# Editing an antibody Fv against an HMA domain-containing protein

The target was an HMA domain-containing protein from Bacteroidota.

Target sequence: MNTLKFKSNINCTGCLSKVTPVMNDEKAIQQWDVNLEHDDRTLTVETNDLSAEEVQKIVGKVGFKAQLIED

Starting Fv, with each chain numbered sequentially: VH: EVQLVESGAEVVKPGASVKMSCKASGYTFVKSSSHWIKQTPGQGLEWIGAIDFNNGKTSYTQKFKVKATLTSDKSSSTAYMQLSSLTSEDSAVYFCARLVFYNQTIKLYWGQGTSVTVSS VL: DIVMTQSPASLTVSLGQRATISCRASKSLTEYLVNLLHWYQQRPGQPPKLLIYLGSYLQSGVPARFNGSGSGTDFTLNIHPVEEEDAATYYCQHFSDDPQTFGSGTKLEIK

Predicted structure:
Amino acid sequence: MNTLKFKSNINCTGCLSKVTPVMNDEKAIQQWDVNLEHDDRTLTVETNDLSAEEVQKIVGKVGFKAQLIED
Amino acid sequence: EVQLVESGAEVVKPGASVKMSCKASGYTFVKSSSHWIKQTPGQGLEWIGAIDFNNGKTSYTQKFKVKATLTSDKSSSTAYMQLSSLTSEDSAVYFCARLVFYNQTIKLYWGQGTSVTVSS
Amino acid sequence: DIVMTQSPASLTVSLGQRATISCRASKSLTEYLVNLLHWYQQRPGQPPKLLIYLGSYLQSGVPARFNGSGSGTDFTLNIHPVEEEDAATYYCQHFSDDPQTFGSGTKLEIK
Repeated sequence: MNTLKFKSNINCTGCLSKVTPVMNDEKAIQQWDVNLEHDDRTLTVETNDLSAEEVQKIVGKVGFKAQLIED
Repeated sequence: EVQLVESGAEVVKPGASVKMSCKASGYTFVKSSSHWIKQTPGQGLEWIGAIDFNNGKTSYTQKFKVKATLTSDKSSSTAYMQLSSLTSEDSAVYFCARLVFYNQTIKLYWGQGTSVTVSS
Repeated sequence: DIVMTQSPASLTVSLGQRATISCRASKSLTEYLVNLLHWYQQRPGQPPKLLIYLGSYLQSGVPARFNGSGSGTDFTLNIHPVEEEDAATYYCQHFSDDPQTFGSGTKLEIK
């Protein structure tokens, strides 16, 4: 189980309504959330199989961007 | 279960303003937005605009940008809409709807409506 | 603004038959594989009630005789078999862009 964290432009509840179906349809995502109270709008994704690039493509298809946060 | 309670009916004179409220009972959800919809008798539904509780951003249908002002109070989970410079064309029922994101799920709740009557 | 064209404006259907309601958008409402559109039922004196979300998903507590379908710019709500309690006005609404406009409504009557 890998936890990926991204800076995102998913900055509102309406944004979440577009992102939710594409994230929930992806079987390789076990859990996800967006911290709308953090300046980075941190998207957190728990997955065994997805790369950061693949997550970025998923949100990109509904018009959002995510940049991997490196430790 | 979230329940939306809108403020009571208003009877006002032309030129006045009204401010109506829409409160979610029970728990406060930060990841939410309120939408406002106008319905005149015998007519359809018009989307007025929305306000997001997280960032306070608003969006309006063009014809309502001067007419309506949306605000929110995050701590009381209450959204407000003020209508200004009222005319008889503003007489309608005004619904609030609350879009809520919780536990990876999007939910939509509707209030009972606030009736506004503008009479001379 | 995305224009939502709903047809017919009114519809009279015999009990137990099929009611078909159409909603056409001036711009595609499909983003990737997601249809950004809802269907509502409104009975007189009541707020709208969500029936179908995301074009085809049945809201909890809504009878299976309601069915939403379509993609792109063309969406359909089917009611089969029609029951007496289905007499109401039906609306589509998109949420692809702001403003999130509604269709003009379809009034369903049962004969």

All structures and binding effects described here were computed, not measured.

## VH K31Y + N54R

With VH K31Y + N54R, predicted affinity fell. In CDR-H1, Tyr31 gave up the lysine's salt bridge to target Asp33 and its hydrogen bond to the Val34 backbone. In CDR-H2, Arg54 paired with target Glu37 but lost a hydrogen bond to Thr13 and approached the like-charged Arg41. The starting Fv remained the working design.

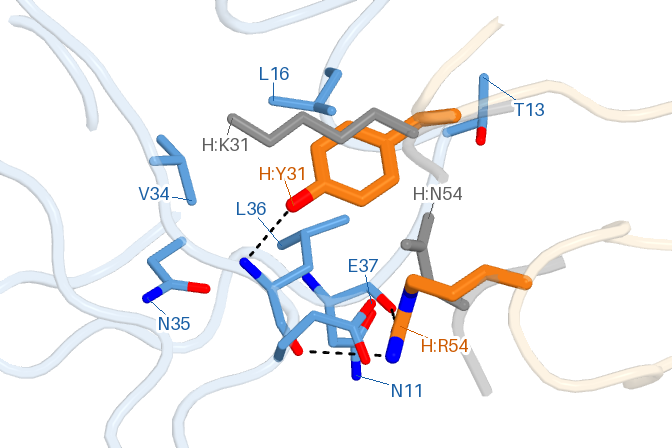
VH K31Y + N54R near target Leu16, Leu36 and Glu37, with old side chains gray, new ones orange and target residues blue. Here and below, any dashes link polar atoms that lie close in one sampled model; only those that persist from model to model count as bonds in the text.

## VH S33D + VL E31L

Computed binding went up with VH S33D + VL E31L. VH Asp33 rested against target Thr13, which serine had only grazed. In CDR-L1, Leu31 made a fuller contact with target Val62 than glutamate had, plausibly because two nonpolar side chains suit each other. Both edits entered the working design.

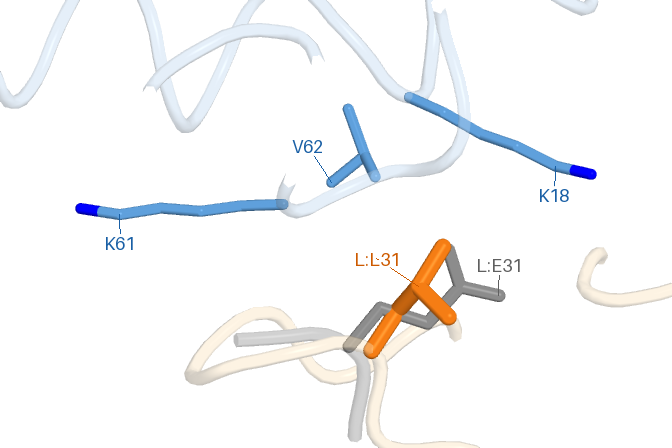
VL E31L near target Lys61 and Val62.

## VH F101T + VL Y32A

Predicted binding was greatly reduced by VH F101T + VL Y32A. In CDR-H3, Phe101 had lain against target Leu16 and Trp32, a hydrophobic patch that the small threonine hardly reached. VL Ala32 still met target Lys61 but lacked the tyrosine's hydrogen bond to it. Neither edit was kept.

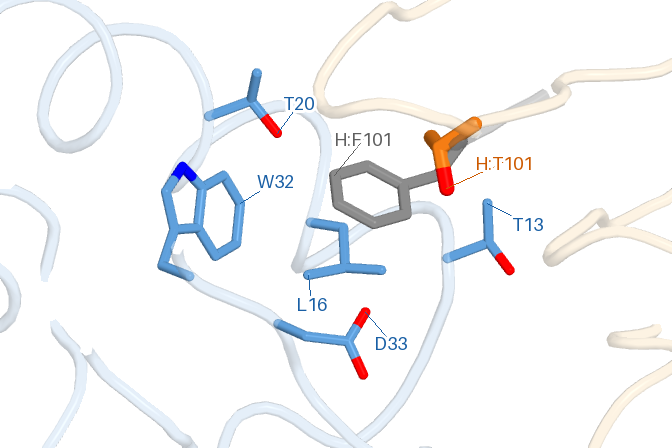
VH F101T near target Leu16 and Trp32.

## VH L99H + I106H

VH L99H + I106H caused a steep fall in predicted affinity and was dropped. Leu99 had contacted target Thr13, and Ile106 had covered Leu16, Ser17 and Thr20. The mutant could not be placed reliably, so its contacts were unknown. Polar rings may have fitted poorly where aliphatic side chains had met this helix.

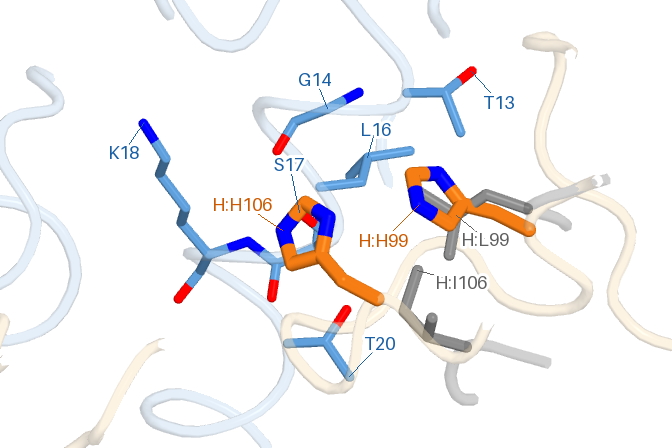
VH L99H + I106H, laid onto the earlier design's pose, near target Thr13, Leu16, Ser17 and Thr20.

## VH N54I + VL L54E

Computed binding went down with VH N54I + VL L54E, and the working design stood. VH Ile54 touched target Leu36, as asparagine had, and Glu54 in CDR-L2 stayed against target Pro21. The contacts did not explain the loss, although a carboxylate is a less natural partner than leucine for a proline ring.

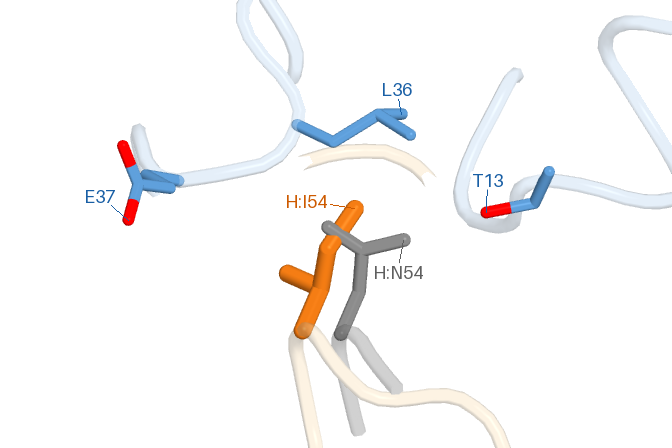
VH N54I near target Leu36 and Glu37.

## VH K31R + N54K

Predicted affinity fell sharply for VH K31R + N54K, which was set aside. Arg31 preserved the lysine's bonds to target Asp33 and Val34, and Lys54 added a salt bridge to Glu37. Elsewhere, VL Leu36 lost touch with target Lys18. These changes hardly explained so large a fall, but an extra ion pair was evidently no guarantee of improvement.

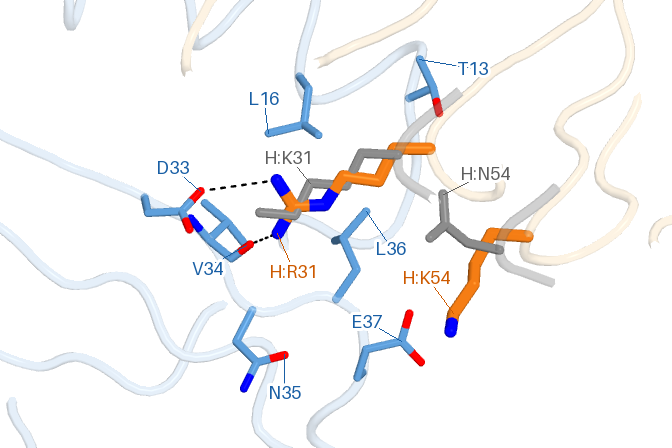
VH K31R + N54K near target Asp33, Val34, Leu36 and Glu37.

## VH D33F + VL F95L

With VH D33F + VL F95L, computed binding went far down. VH Phe33 reached target Leu36 as well as Thr13, while VL position 95, in CDR-L3, remained peripheral. The pose shifted, and VH Ser32 and Asp52 lost their hydrogen bonds to Thr13, suggesting that the ring crowded this polar site. The mutant was discarded.

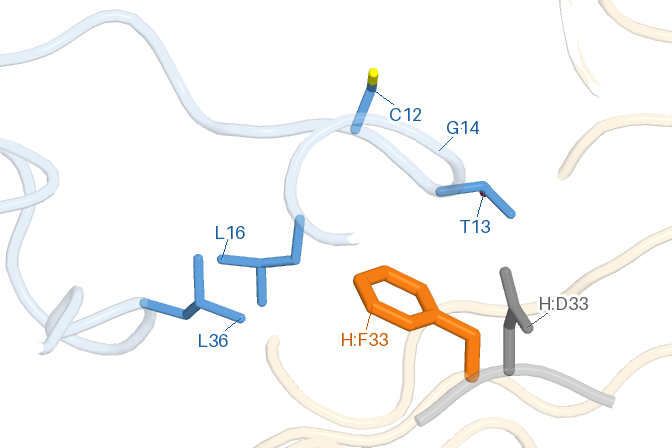
VH D33F near target Thr13 and Leu36.

## VH D33S + F101H

VH D33S + F101H greatly reduced predicted binding and was not retained. Ser33 hydrogen-bonded to target Thr13 and His101 to Ser17, but the histidine did not reach Trp32. VH Ser32 and Leu99 also lost contacts with Thr13. The new polar bonds apparently could not offset these losses.

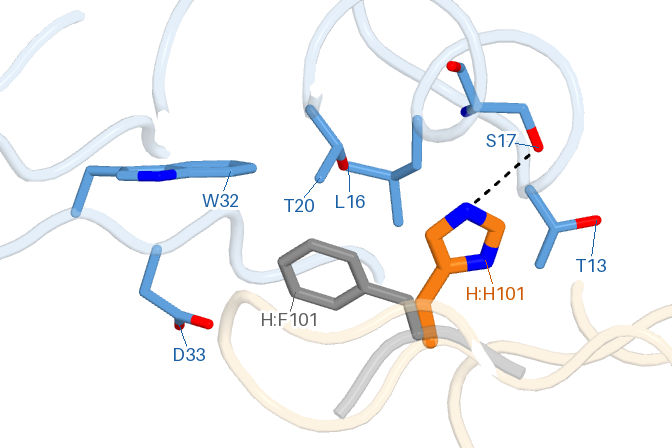
VH F101H near target Leu16, Ser17 and Trp32.

## VH D33T + VL F95N

Predicted affinity fell with VH D33T + VL F95N, so both edits were left behind. VH Thr33 only brushed target Thr13, where aspartate had sat closely. VL Asn95, like the phenylalanine, skimmed Ser17 and Lys18. The looser fit at Thr13 may have mattered, though VL Tyr32 and Val34 also changed contacts.

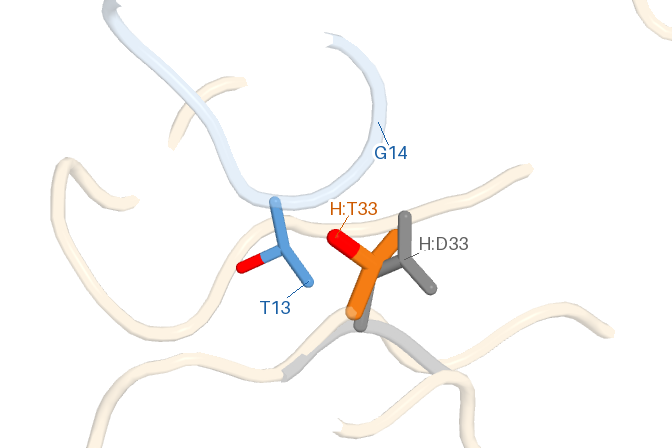
VH D33T near target Thr13 and Gly14.

## VH F101L + VL L36H

A large reduction in predicted binding followed VH F101L + VL L36H. VH Leu101 held on to target Leu16 but lost Trp32, so a smaller hydrophobic side chain seemed an incomplete substitute for the ring. VL His36 still met target Lys18, while VL Tyr32 lost its hydrogen bond to Lys61. The working design stayed.

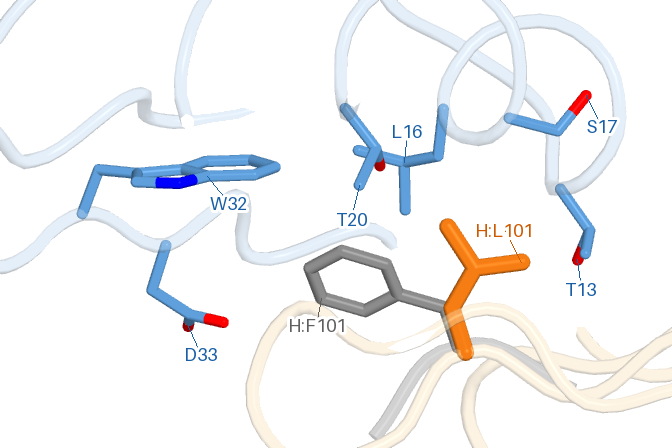
VH F101L near target Leu16, Ser17 and Trp32.

## VH N55D + VL L31G

Predicted binding was essentially unchanged by VH N55D + VL L31G, which was not adopted. VH position 55 only grazed the target before and after. VL Gly31 gave up most of the contact with target Val62, and VL Tyr32 lost its bond to Lys61. Neither interaction therefore looked essential in this design.

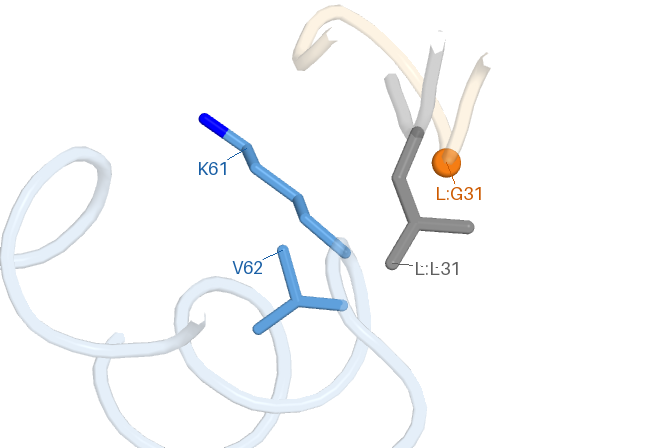
VL L31G near target Lys61 and Val62.

## VH S32Y + I106P

Computed binding went down steeply with VH S32Y + I106P, and the pair was rejected. Tyr32 lacked the serine's backbone hydrogen bond to target Thr13, and Pro106 made none of the isoleucine's steady contacts with Leu16, Ser17 and Thr20. VH Asp52 and Leu99 also let go of Thr13. Either the bulky tyrosine or the rigid proline could have disturbed the loops.

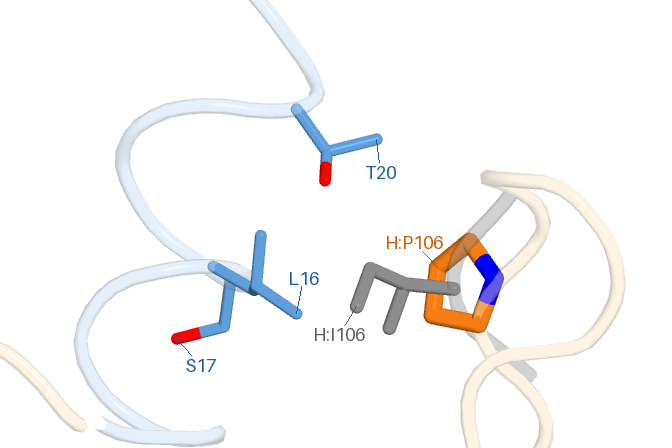
VH I106P near target Leu16, Ser17 and Thr20.

## VH N54V + Q104M

With VH N54V + Q104M, predicted affinity rose. Val54 offered target Leu36 a nonpolar partner in place of asparagine. In CDR-H3, Met104 kept the backbone hydrogen bond to target Asn24 and the contacts with Gln31 and Trp32, but lost the glutamine's bond to the Trp32 backbone. Better hydrophobic matching probably outweighed that loss. Both edits joined the working design.

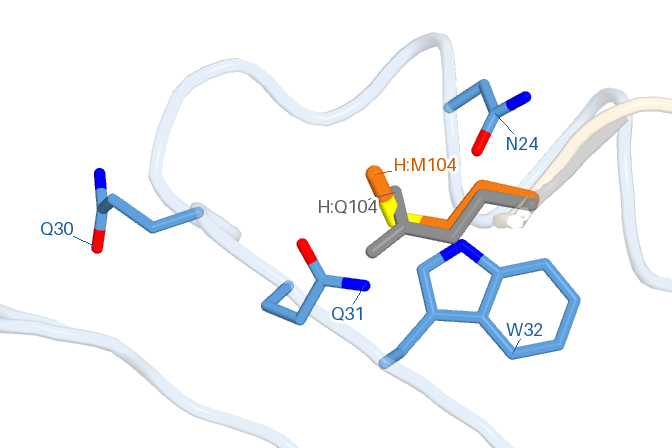
VH Q104M near target Asn24, Gln31 and Trp32.

## VH M104Q + VL L31G

Predicted binding was much reduced by VH M104Q + VL L31G, so neither was kept. VH Gln104 regained its bond to the target Trp32 backbone, but VH Ile106 lost Leu16 and VL Gly31 lost Val62. Since L31G had been tolerated in an earlier pairing, suspicion fell mainly on removing the methionine.

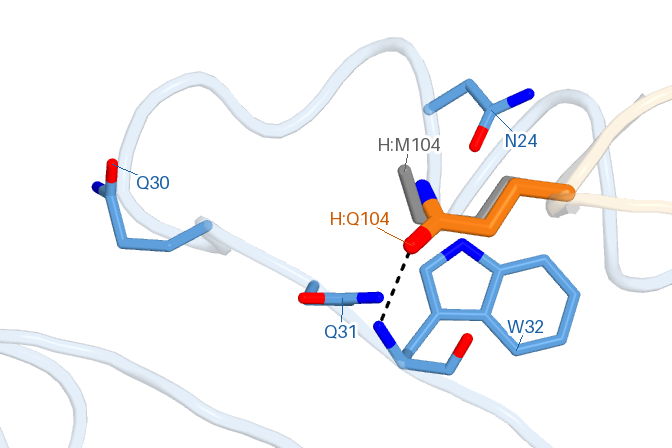
VH M104Q near target Asn24, Gln31 and Trp32.

## VH V54S + M104Y

VH V54S + M104Y sent computed binding down and was passed over. Ser54 offered target Leu36 less nonpolar surface, and Tyr104 retained Trp32 but lost Gln31. New hydrogen bonds formed elsewhere, while VH Lys31 lost its bond to target Val34. The flexible methionine may have followed the target strand better than a rigid ring.

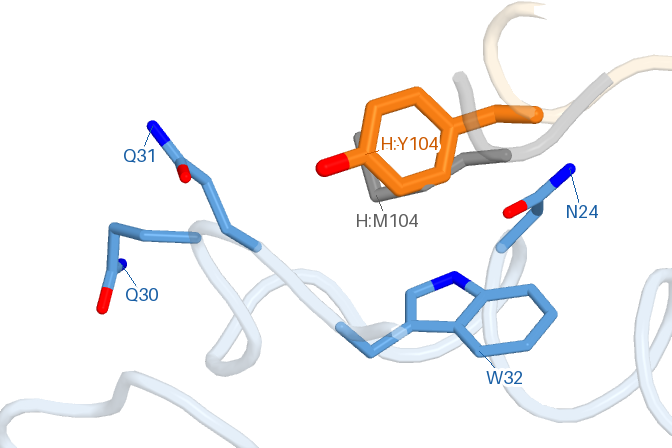
VH M104Y near target Gln31 and Trp32.

## VH F101L + M104Q

For VH F101L + M104Q, predicted affinity fell a long way, leaving the working design in place. Leu101 touched target Leu16 and Thr20 but not Trp32. Gln104 hydrogen-bonded to the Trp32 backbone but lost Gln31, and VH Ile106 again lost Leu16. Thinner hydrophobic cover of this patch was a likely cause.

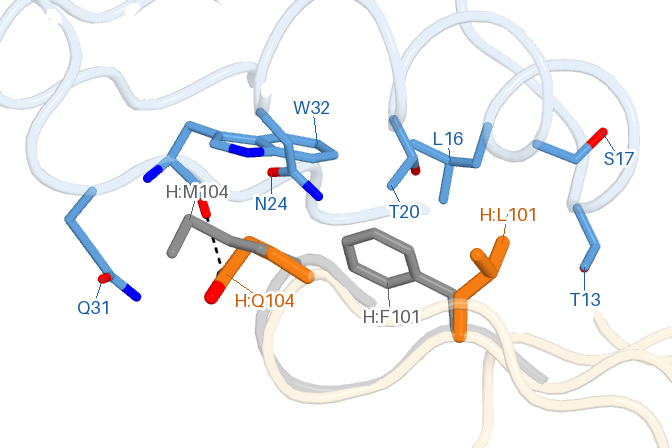
VH F101L + M104Q near target Leu16, Thr20, Gln31 and Trp32.

## VH F101L + VL L36E

Computed binding went sharply down with VH F101L + VL L36E, which was also dropped. Here VH Leu101 did reach target Trp32, and VL Glu36 formed a salt bridge with Lys18. However, the pose shifted, breaking the bonds from VH Lys31 to target Asp33 and Val34 and from VH Ser32 to Thr13. The new contacts seemed to come at the expense of established ones.

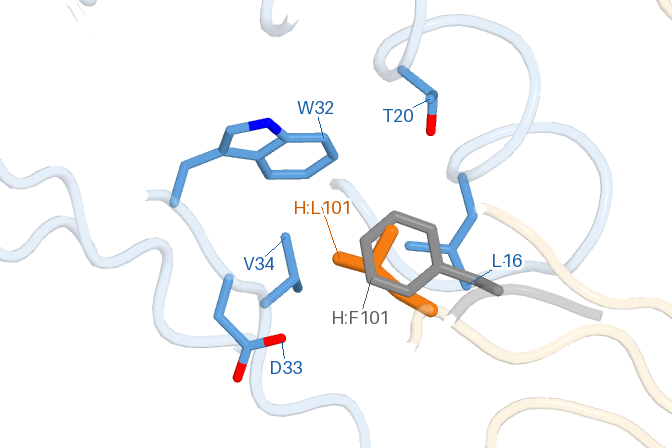
VH F101L near target Leu16, Trp32 and Asp33.

## The final design

The best design carried VH S33D + N54V + Q104M and VL E31L. Its predicted affinity was far above that of the starting Fv, and its interface was modelled with confidence.

Final sequence: VH: EVQLVESGAEVVKPGASVKMSCKASGYTFVKSDSHWIKQTPGQGLEWIGAIDFVNGKTSYTQKFKVKATLTSDKSSSTAYMQLSSLTSEDSAVYFCARLVFYNMTIKLYWGQGTSVTVSS VL: DIVMTQSPASLTVSLGQRATISCRASKSLTLYLVNLLHWYQQRPGQPPKLLIYLGSYLQSGVPARFNGSGSGTDFTLNIHPVEEEDAATYYCQHFSDDPQTFGSGTKLEIK

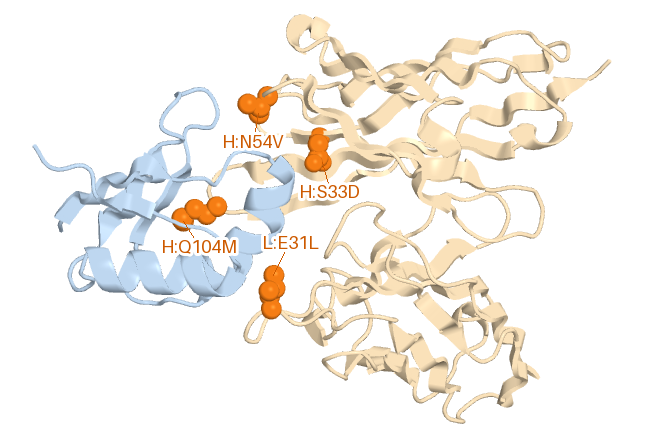
The final complex, with the target pale blue, the binder pale orange and side chains that differ from the start as orange spheres.

## What this target wants from a binder

The predictions favored hydrophobic CDR-H3 side chains: Phe101 on target Leu16 and Trp32, Met104 along Gln31 and Trp32, and Ile106 and Leu99 against the helix running from Thr13 to Thr20. Every mutant that replaced Phe101 fared far worse, although edits always came in pairs and none was tested alone.

Around target Thr13, they favored compact polar residues, namely VH Ser32, Asp33 and Asp52. VH Lys31 supplied a positive partner for target Asp33, and the small nonpolar VH Val54 suited target Leu36. VL added largely nonpolar contacts, with Val34 and Leu54 on target Pro21, Leu36 on Lys18 and, less critically, Leu31 on Val62.

The predictions argued against bulky rings at VH 32 and 33, smaller or polar replacements for the hydrophobic CDR-H3 residues, and positive charge at VH 54. Extra salt bridges and hydrogen bonds repeatedly came with lower predicted affinity when existing contacts were lost.